The target is a pantoate--beta-alanine ligase-like protein from Mesangiospermae, or possibly one domain of it.

Target sequence: MSLPINKSLSIAKFAVQTGQVSCKELINSVMQEISESGGKIDYAEIEDQESLEAVEEIKKPIVFCIAAWFGKVRLIDDIEISV

Starting nanobody, numbered sequentially along the chain: EVQLQASGGGLVQAGGSLRLSCAASGRTSDIDLVAWFRQAPGKEREFVTAILWFSGLTSYTDSVKGRFTISRDNAKNTVYLEMNSLKPEDTAVYYCATMRVNSDFNALDESSYDYWGQGTQVTVSS

Predicted complex (target, then binder):
């Protein structure tokens, strides 16, 4: 059984692999999935893997980081996504 | 071990519709992602569409967007591919495949898929 955040990051990786290029749309998608799973978003951010600066479009490898509350438990995970 | 049974193929005129089914049995808790690939005569097998089992999130290759719809029925462990507005270039053997996702998966790479059905032929006549 995978943790809800790990599943959401796998969703993000799937979306990028299959053509998603908008960071805003990807973040919104993941936030929606976590909320539907009963989580409360603390933060969700996509950064360029090398510079660690925020990006608007996914053209280079990124790191997607998310933290969310499930009840009193705060879960944090990230994933590196290559394009 | 997961067994996949693809069915629903056939001959149809251009502009027609078909519905493919991929029924899964065995260790179905190992299914995180289900995809359809297709192989036209003389071509390499290519990604068509996939659905993440838990979330229902879908994706489609560009050539089928707006015409094909993937869906799932968790109670029956079955994935469907509804194909509308079919074109002769859609002619192929269609395969369903599944994987358990991990940090290194690639949904477009057939080597990432753990289990494969035997395929079902779709032929679209002009």
């Amino acid at each position: 059984m995978s943790l809800p955040i790990n599943k959401s990051l796998s969703i993000a990786k799937f979306a990028v692999q299959t053509g998603q290029v908008s960071c805003k749309e990807l973040i919104n998608s993941v936030m929606q999935e976590i909320s539907e799973s009963g989580g409360k978003i603390d933060y969700a951010e996509i950064e360029d893997q090398e510079s660690l600066e925020a990006v608007e479009e996914i053209k280079k490898p990124i790191v997607f980081c998310i933290a969310a509350w499930f009840g009193k438990v705060r879960l944090i995970d990230d994933i590196e996504i290559s394009v | 071990e997961v067994q996949l049974q693809a069915s629903g193929g056939g001959l149809v005129q251009a502009g027609g519709s078909l519905r493919l089914s991929c029924a899964a049995s065995g260790r179905t808790s190992d299914i995180d992602l289900v995809a359809w690939f297709r192989q036209a005569p003389g071509k390499e097998r290519e990604f068509v569409t996939a659905i993440l089992w838990f979330s229902g999130l879908t994706s489609y290759t560009d050539s089928v967007k707006g015409r094909f719809t993937i869906s799932r029925d968790n109670a029956k462990n079955t994935v469907y591919l509804e194909m509308n507005s079919l074109k002769p270039e859609d002619t192929a053997v269609y395969y369903c495949a599944t994987m358990r996702v991990n940090s290194d998966f690639n949904a477009l790479d057939e080597s990432s898929y753990d289990y494969w059905g035997q395929g079902t032929q779709v032929t679209v006549s002009s």

All structures and binding outcomes here come from a model, and none has been measured.

## Design 1: L52K+L108F

L52K+L108F is predicted to bind worse than the starting nanobody, which remains the baseline. In CDR2, the binder's L52 lies against target I11 and F14, while L108 in CDR3 rests on target T18. The model cannot place the edited binder reliably. A charged lysine probably suits that hydrophobic patch poorly, though the bulkier phenylalanine could also be responsible.

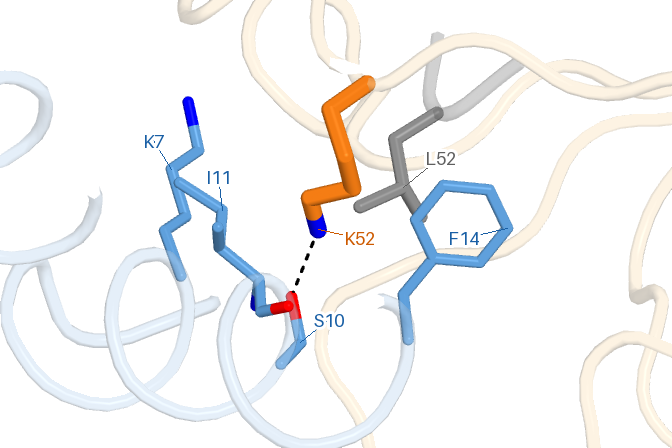
L52K is shown near target K7, S10, I11 and F14, with the old side chain gray, the new one orange and target residues blue. These views use one predicted model apiece and draw its polar contacts as dashes; the text counts only contacts that most of the models share.

## Design 2: F105Y

By the model, F105Y in CDR3 is less likely to bind, and it is dropped. The baseline's F105 lies across target S10, K13, F14 and Q17, and its backbone hydrogen-bonds to K13 and Q17. With tyrosine, the binder's position becomes uncertain. The only addition is a hydroxyl, which may lack room or a polar partner here.

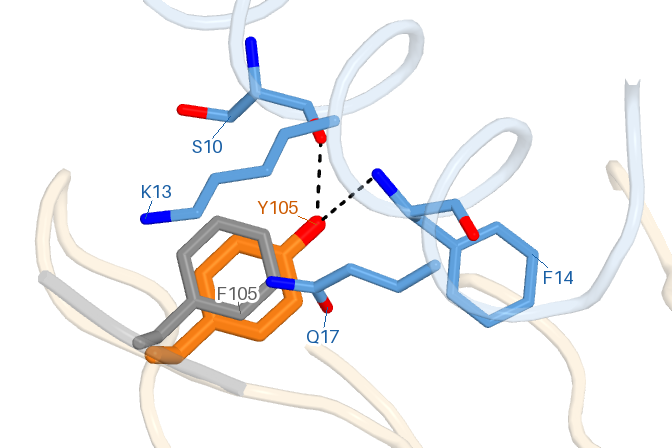
F105Y is shown with target S10, K13, F14 and Q17.

## Design 3: D104N

D104N leaves predicted binding about the same, so the baseline stands. This CDR3 residue only grazes target K13, as either aspartate or asparagine. Its negative charge seems to contribute little, despite the nearby lysine.

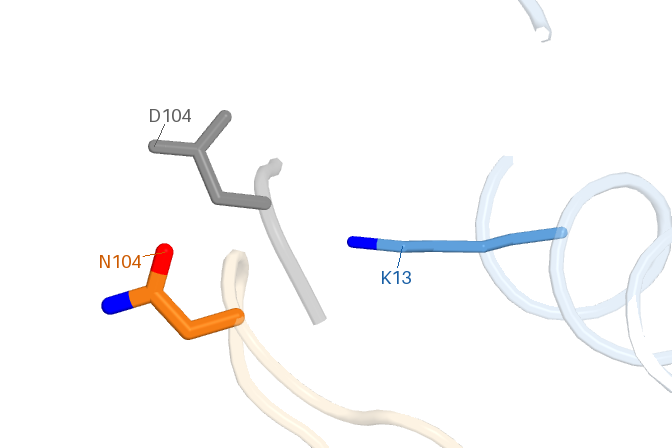
D104N is shown beside target K13.

## Design 4: T58R

The CDR2 edit T58R is computed to be roughly neutral and is not kept. Threonine has only marginal contact with target F14, and so does arginine. The longer, charged side chain presumably finds room without finding a useful partner.

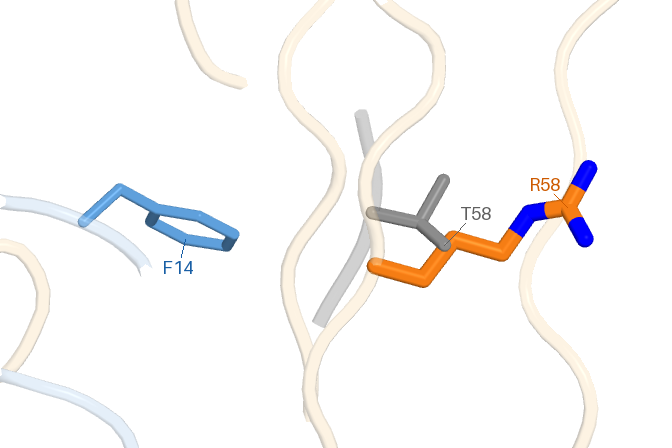
T58R is shown with target F14.

## Design 5: V101I

With V101I, the binder is about as likely to bind as before, by the model, and the baseline is unchanged. Both side chains just brush target S10 from CDR3. The extra carbon appears to be tolerated but adds no real packing.

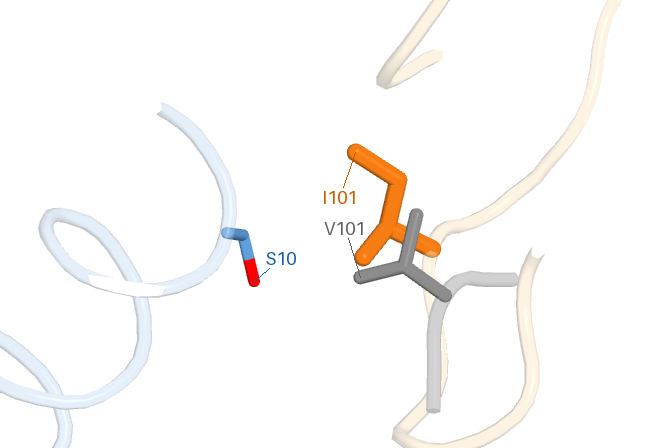
V101I is shown next to target S10.

## Design 6: L33F+F54L

L33F+F54L is predicted to bind far better and becomes the baseline. In CDR1, F33 takes over the leucine's contact with target F14, now setting one aromatic ring against another. In CDR2, F54 had no consistent partner, whereas L54 lies against target E33 and E36 and hydrogen-bonds through its backbone to target Q32.

The surroundings shift too. Binder D32 gains contact with target I11, and binder S55 touches and hydrogen-bonds to target S29, while binder L57 and S59 leave target F14. The gain plausibly comes from a new seating that engages the helical stretch from target S29 to E36. Neither edit can take the credit alone.

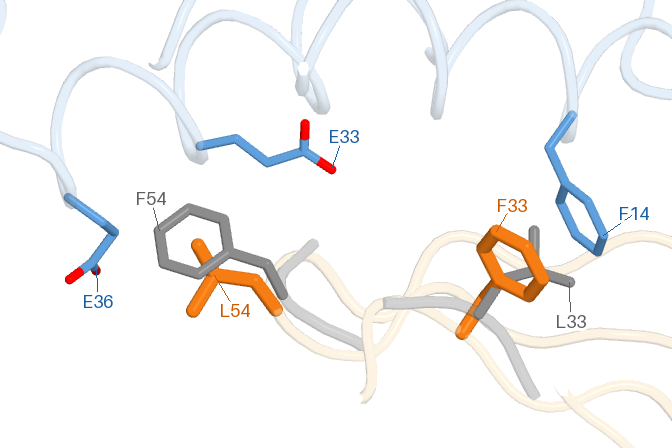
L33F+F54L is shown with target F14, E33 and E36, with the old binder laid onto the new pose.

## Design 7: Y113F

Y113F is computed to be strongly unfavorable and is set aside. The baseline's Y113, in CDR3, touches target F14, but with phenylalanine the model finds no dependable binding arrangement. The ring survives the edit, so the missing hydroxyl may help hold the loop in shape. The contacts with the target do not explain so large an effect.

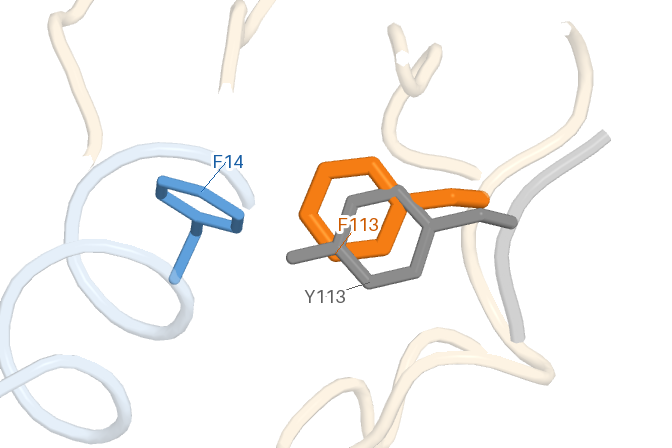
Y113F is shown near target F14, with the variant laid onto the earlier design's pose.

## Design 8: F105M+N106Y

The CDR3 pair F105M+N106Y is predicted to bind worse, so the baseline holds. Of the phenylalanine's contacts with target S10, K13, F14 and Q17, M105 keeps only F14, and the backbone hydrogen bond to Q17 disappears. Y106 leans on Q17, which the asparagine only skimmed.

Elsewhere, binder F33 reaches target T18 and binder V101 reaches target F14, while binder A50 and L52 lose F14 and binder A107 loses its packing with Q17. Binder R100 also comes close to target K7, pairing positive charges. That repulsion and the lost hydrogen bond are plausible costs, but the edits cannot be separated.

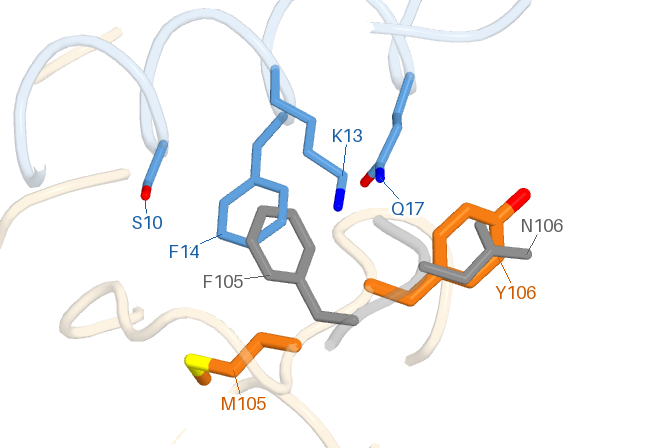
F105M+N106Y is shown with target S10, K13, F14 and Q17.

## Design 9: F33M

F33M makes the binder much less likely to bind, by the model, and is discarded. The baseline's F33 sits against target F14, whereas the methionine variant has no well-defined placement. Methionine is hydrophobic too, which suggests that the flat, rigid shape of the ring matters.

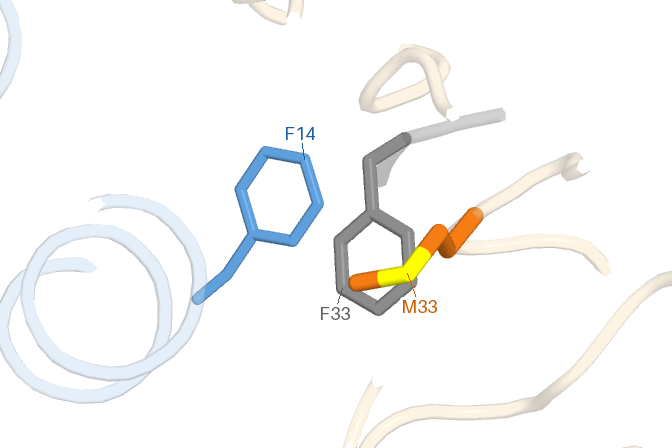
F33M is shown beside target F14.

## Design 10: F33Y

For F33Y, the prediction is far worse binding, and the baseline keeps its phenylalanine. Y33 still touches target F14 and adds a hydrogen bond to target T18. However, binder D32 loses target I11, and binder A50 and L52 lose target F14. Accommodating the hydroxyl may disturb the fit by more than the new bond repays.

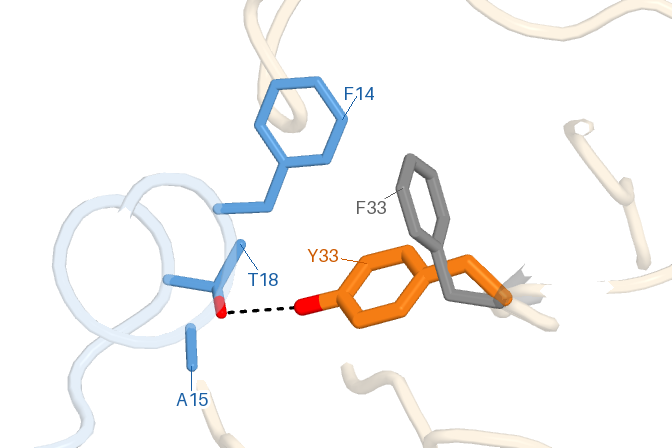
F33Y is shown with target F14, A15 and T18.

## Design 11: F33D

F33D is computed to be highly unfavorable and is not carried forward. The ring that met target F14 gives way to a short, charged side chain, and the model no longer settles on a complex. Burying a carboxylate against a hydrophobic surface is generally costly, and probably is here.

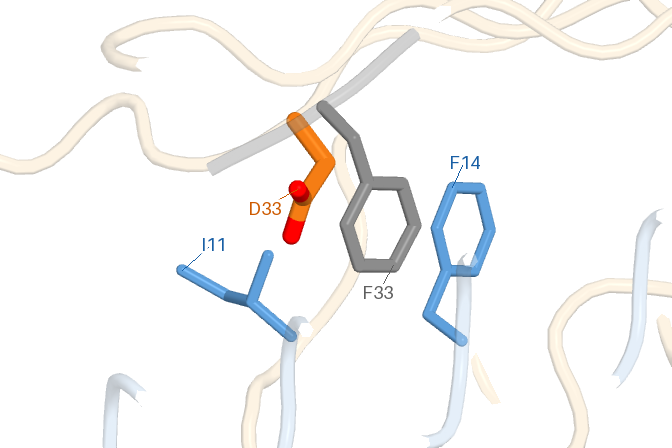
F33D is shown near target I11 and F14.

## Design 12: M99W

M99W in CDR3 is predicted to bind much worse, leaving the baseline as it is. Methionine touches target F14, but tryptophan makes no lasting contact with the target, and binder Y113 loses F14 as well. The large, rigid indole probably cannot fit where the slender methionine does.

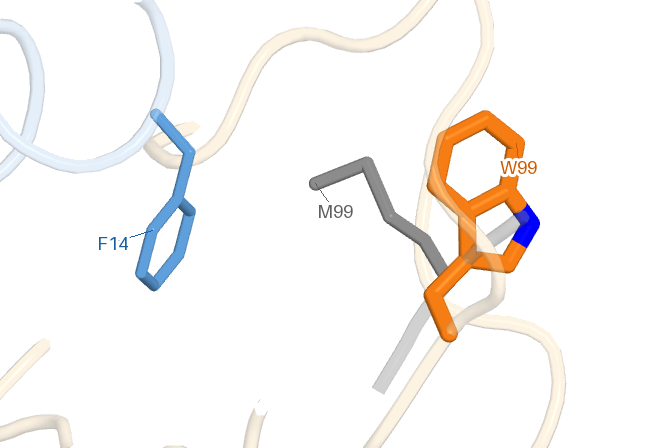
M99W is shown with target F14.

## Design 13: D32F+V101T

By the model, D32F+V101T is far less likely to bind, and neither edit is kept. Binder D32, in CDR1, forms a salt bridge with target K7 and touches target I11. F32 contacts both but cannot pair with the lysine's charge. V101 lies against target S10 in this baseline, while T101 hardly reaches it.

Binder L57 also loses target Q20 and L26, and binder M99 loses target F14. The broken salt bridge is a likely cause, although the more polar threonine may share the blame.

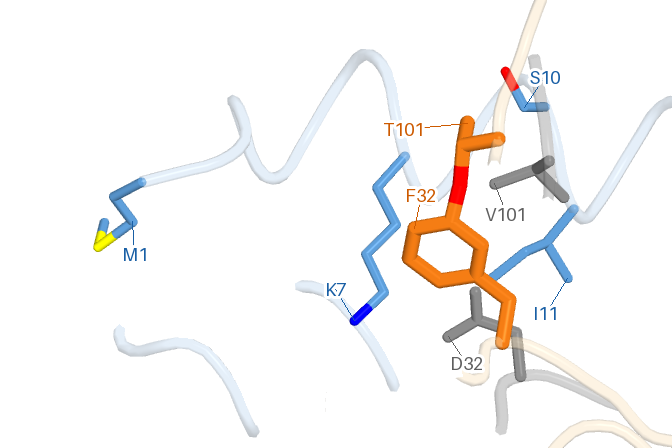
D32F+V101T is shown with target M1, K7, S10 and I11.

## Design 14: F33I+S55V

F33I+S55V is predicted to bind far worse, and the baseline stays. The model cannot position this variant with any certainty. Isoleucine removes the binder's ring from beside target F14, and valine lacks the hydroxyl with which binder S55 can hydrogen-bond to target S29. Either loss could be enough.

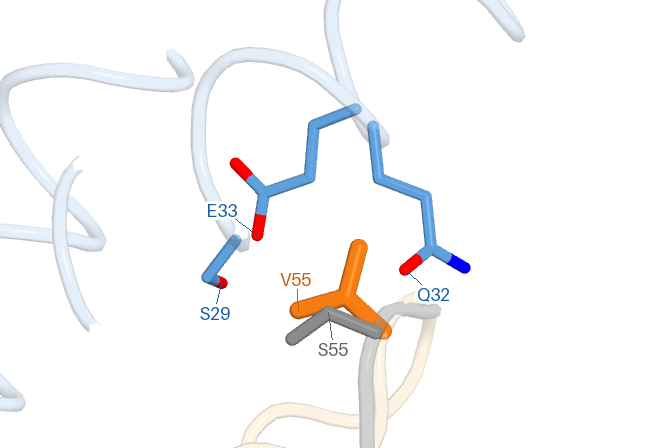
S55V is shown with target S29, Q32 and E33, with the variant laid onto the earlier design's pose.

## Design 15: L52H+A107H

L52H+A107H is computed to be very unfavorable and is left behind. In the baseline, L52 meets target I11 and F14. A107, in CDR3, nestles against target F14 and Q17, with a backbone hydrogen bond to Q17. No reliable complex emerges with the histidines. A polar ring may be a poor match for the hydrophobic site at 52, too large for the space at 107, or both.

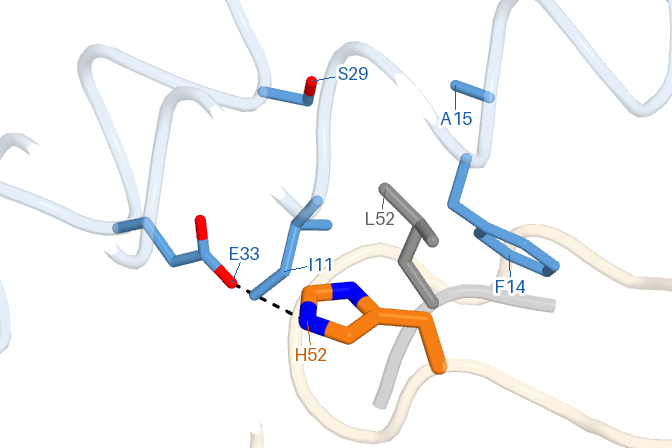
L52H is shown with target I11, F14, A15, S29 and E33.

## Design 16: L52I

L52I is predicted to bind better and is adopted as the baseline. Isoleucine keeps the leucine's contacts with target I11 and F14. Binder L54 trades its backbone hydrogen bond to target Q32 for packing against that residue, binder L108 loses target Q17, and binder D32 moves near the similarly charged target E33.

These shifts do not explain the gain. Isoleucine stays nonpolar, unlike the lysine and histidine tried here, and its branching closer to the backbone may fit more snugly.

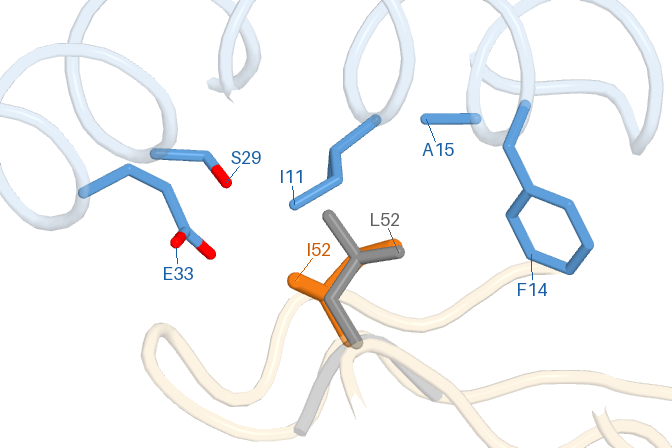
L52I is shown with target I11, F14, A15, S29 and E33.

## Design 17: N102Y

With N102Y in CDR3, the binder is much less likely to bind, by the model, so the edit is dropped. Asparagine is at the fringe of target S10, and tyrosine has no consistent target partner.

Binder F33 gains target T18, and the backbones of binder L54 and T58 hydrogen-bond to target Q32 and Q20, respectively. Binder D32 moves away from target E33, while binder A50 and I52 lose target F14. None of this clearly accounts for the outcome. Asparagine may instead support the loop's own conformation.

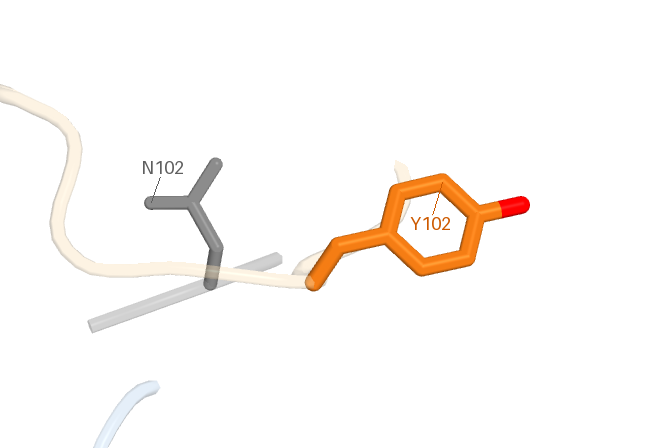
N102Y is shown, with no target residue close enough to be drawn.

## Design 18: F105L

F105L is computed to be favorable and becomes the baseline. Leucine gives up the ring's packing with target S10, K13 and Q17, but retains target F14 and the backbone hydrogen bond to Q17. Binder F33 extends to target A15 and T18, binder L54 regains its backbone bond to target Q32, and binder D32 escapes the like charge of target E33. Binder A50 and I52 lose target F14.

A compact nonpolar side chain may let the binder settle better while preserving the Q17 bond, which the methionine design lost. This is tentative, since several of the same shifts accompany N102Y.

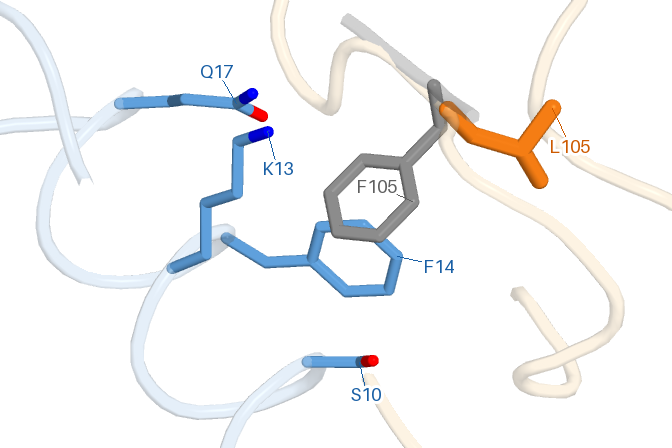
F105L is shown with target S10, K13, F14 and Q17.

## Design 19: S55Y

S55Y is predicted to bind far worse and is not kept. Serine touches and hydrogen-bonds to target S29. Tyrosine still touches S29 but also reaches target E33 and hydrogen-bonds there instead, and the backbone of binder S103 gains a bond to target K13.

Meanwhile, binder L54 loses both its bond to target Q32 and its contact with target E33, and binder F33 loses target A15. The large ring seems to displace its neighbors, offsetting its own new contacts.

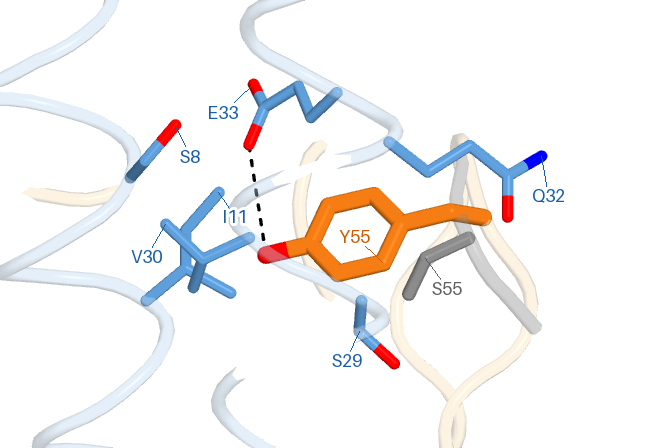
S55Y is shown with target S8, I11, S29, V30, Q32 and E33.

## The resulting binder

The best design overall is design 18, which carries L33F+L52I+F54L+F105L. It is predicted to bind far better than the starting nanobody, and its interface is modelled with confidence.

Final sequence: EVQLQASGGGLVQAGGSLRLSCAASGRTSDIDFVAWFRQAPGKEREFVTAIIWLSGLTSYTDSVKGRFTISRDNAKNTVYLEMNSLKPEDTAVYYCATMRVNSDLNALDESSYDYWGQGTQVTVSS

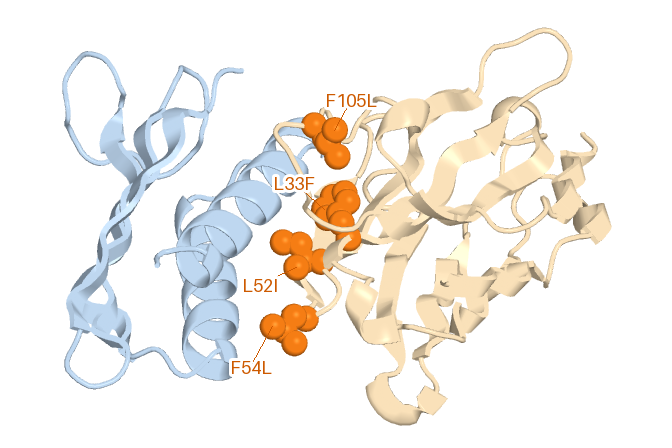
The whole final complex is shown with the target pale blue, the binder pale orange and the side chains that differ from the start as orange spheres.

## What the target wants

The predictions favor a closely fitted nonpolar surface around target I11 and F14, on the face of a helix. Binder F33 covers F14, A15 and T18, and every replacement tried for it is computed to be strongly unfavorable. Binder M99, V101, L105 and A107 also surround F14, and I52 covers I11. Isoleucine is preferred to leucine at 52, and leucine to phenylalanine at 105. Binder L108 and the framework residue F47 rest against target T18.

Around this core, the model favors specific polar contacts. An acidic side chain at binder 32 pairs with target K7, a small hydroxyl at 55 bonds to target S29, and binder S59 bonds to target T18. The binder's backbone bonds to target Q17 from 105 and 107, to Q20 from 58, and to Q32 from 54. Leucines at binder 54 and 57 extend the interface over the target's helical surface from E25 to E36.

The predictions argue against large rings at binder 55, 99 and 102, an added hydroxyl at 33 or 105, and removal of the hydroxyl at 113. Charged or polar residues at 52 and loss of the acid at 32 also look risky, though these appear only in paired edits. Edits at marginal contacts can be neutral, but a new contact is no guarantee of better predicted binding if it unsettles the neighboring ones.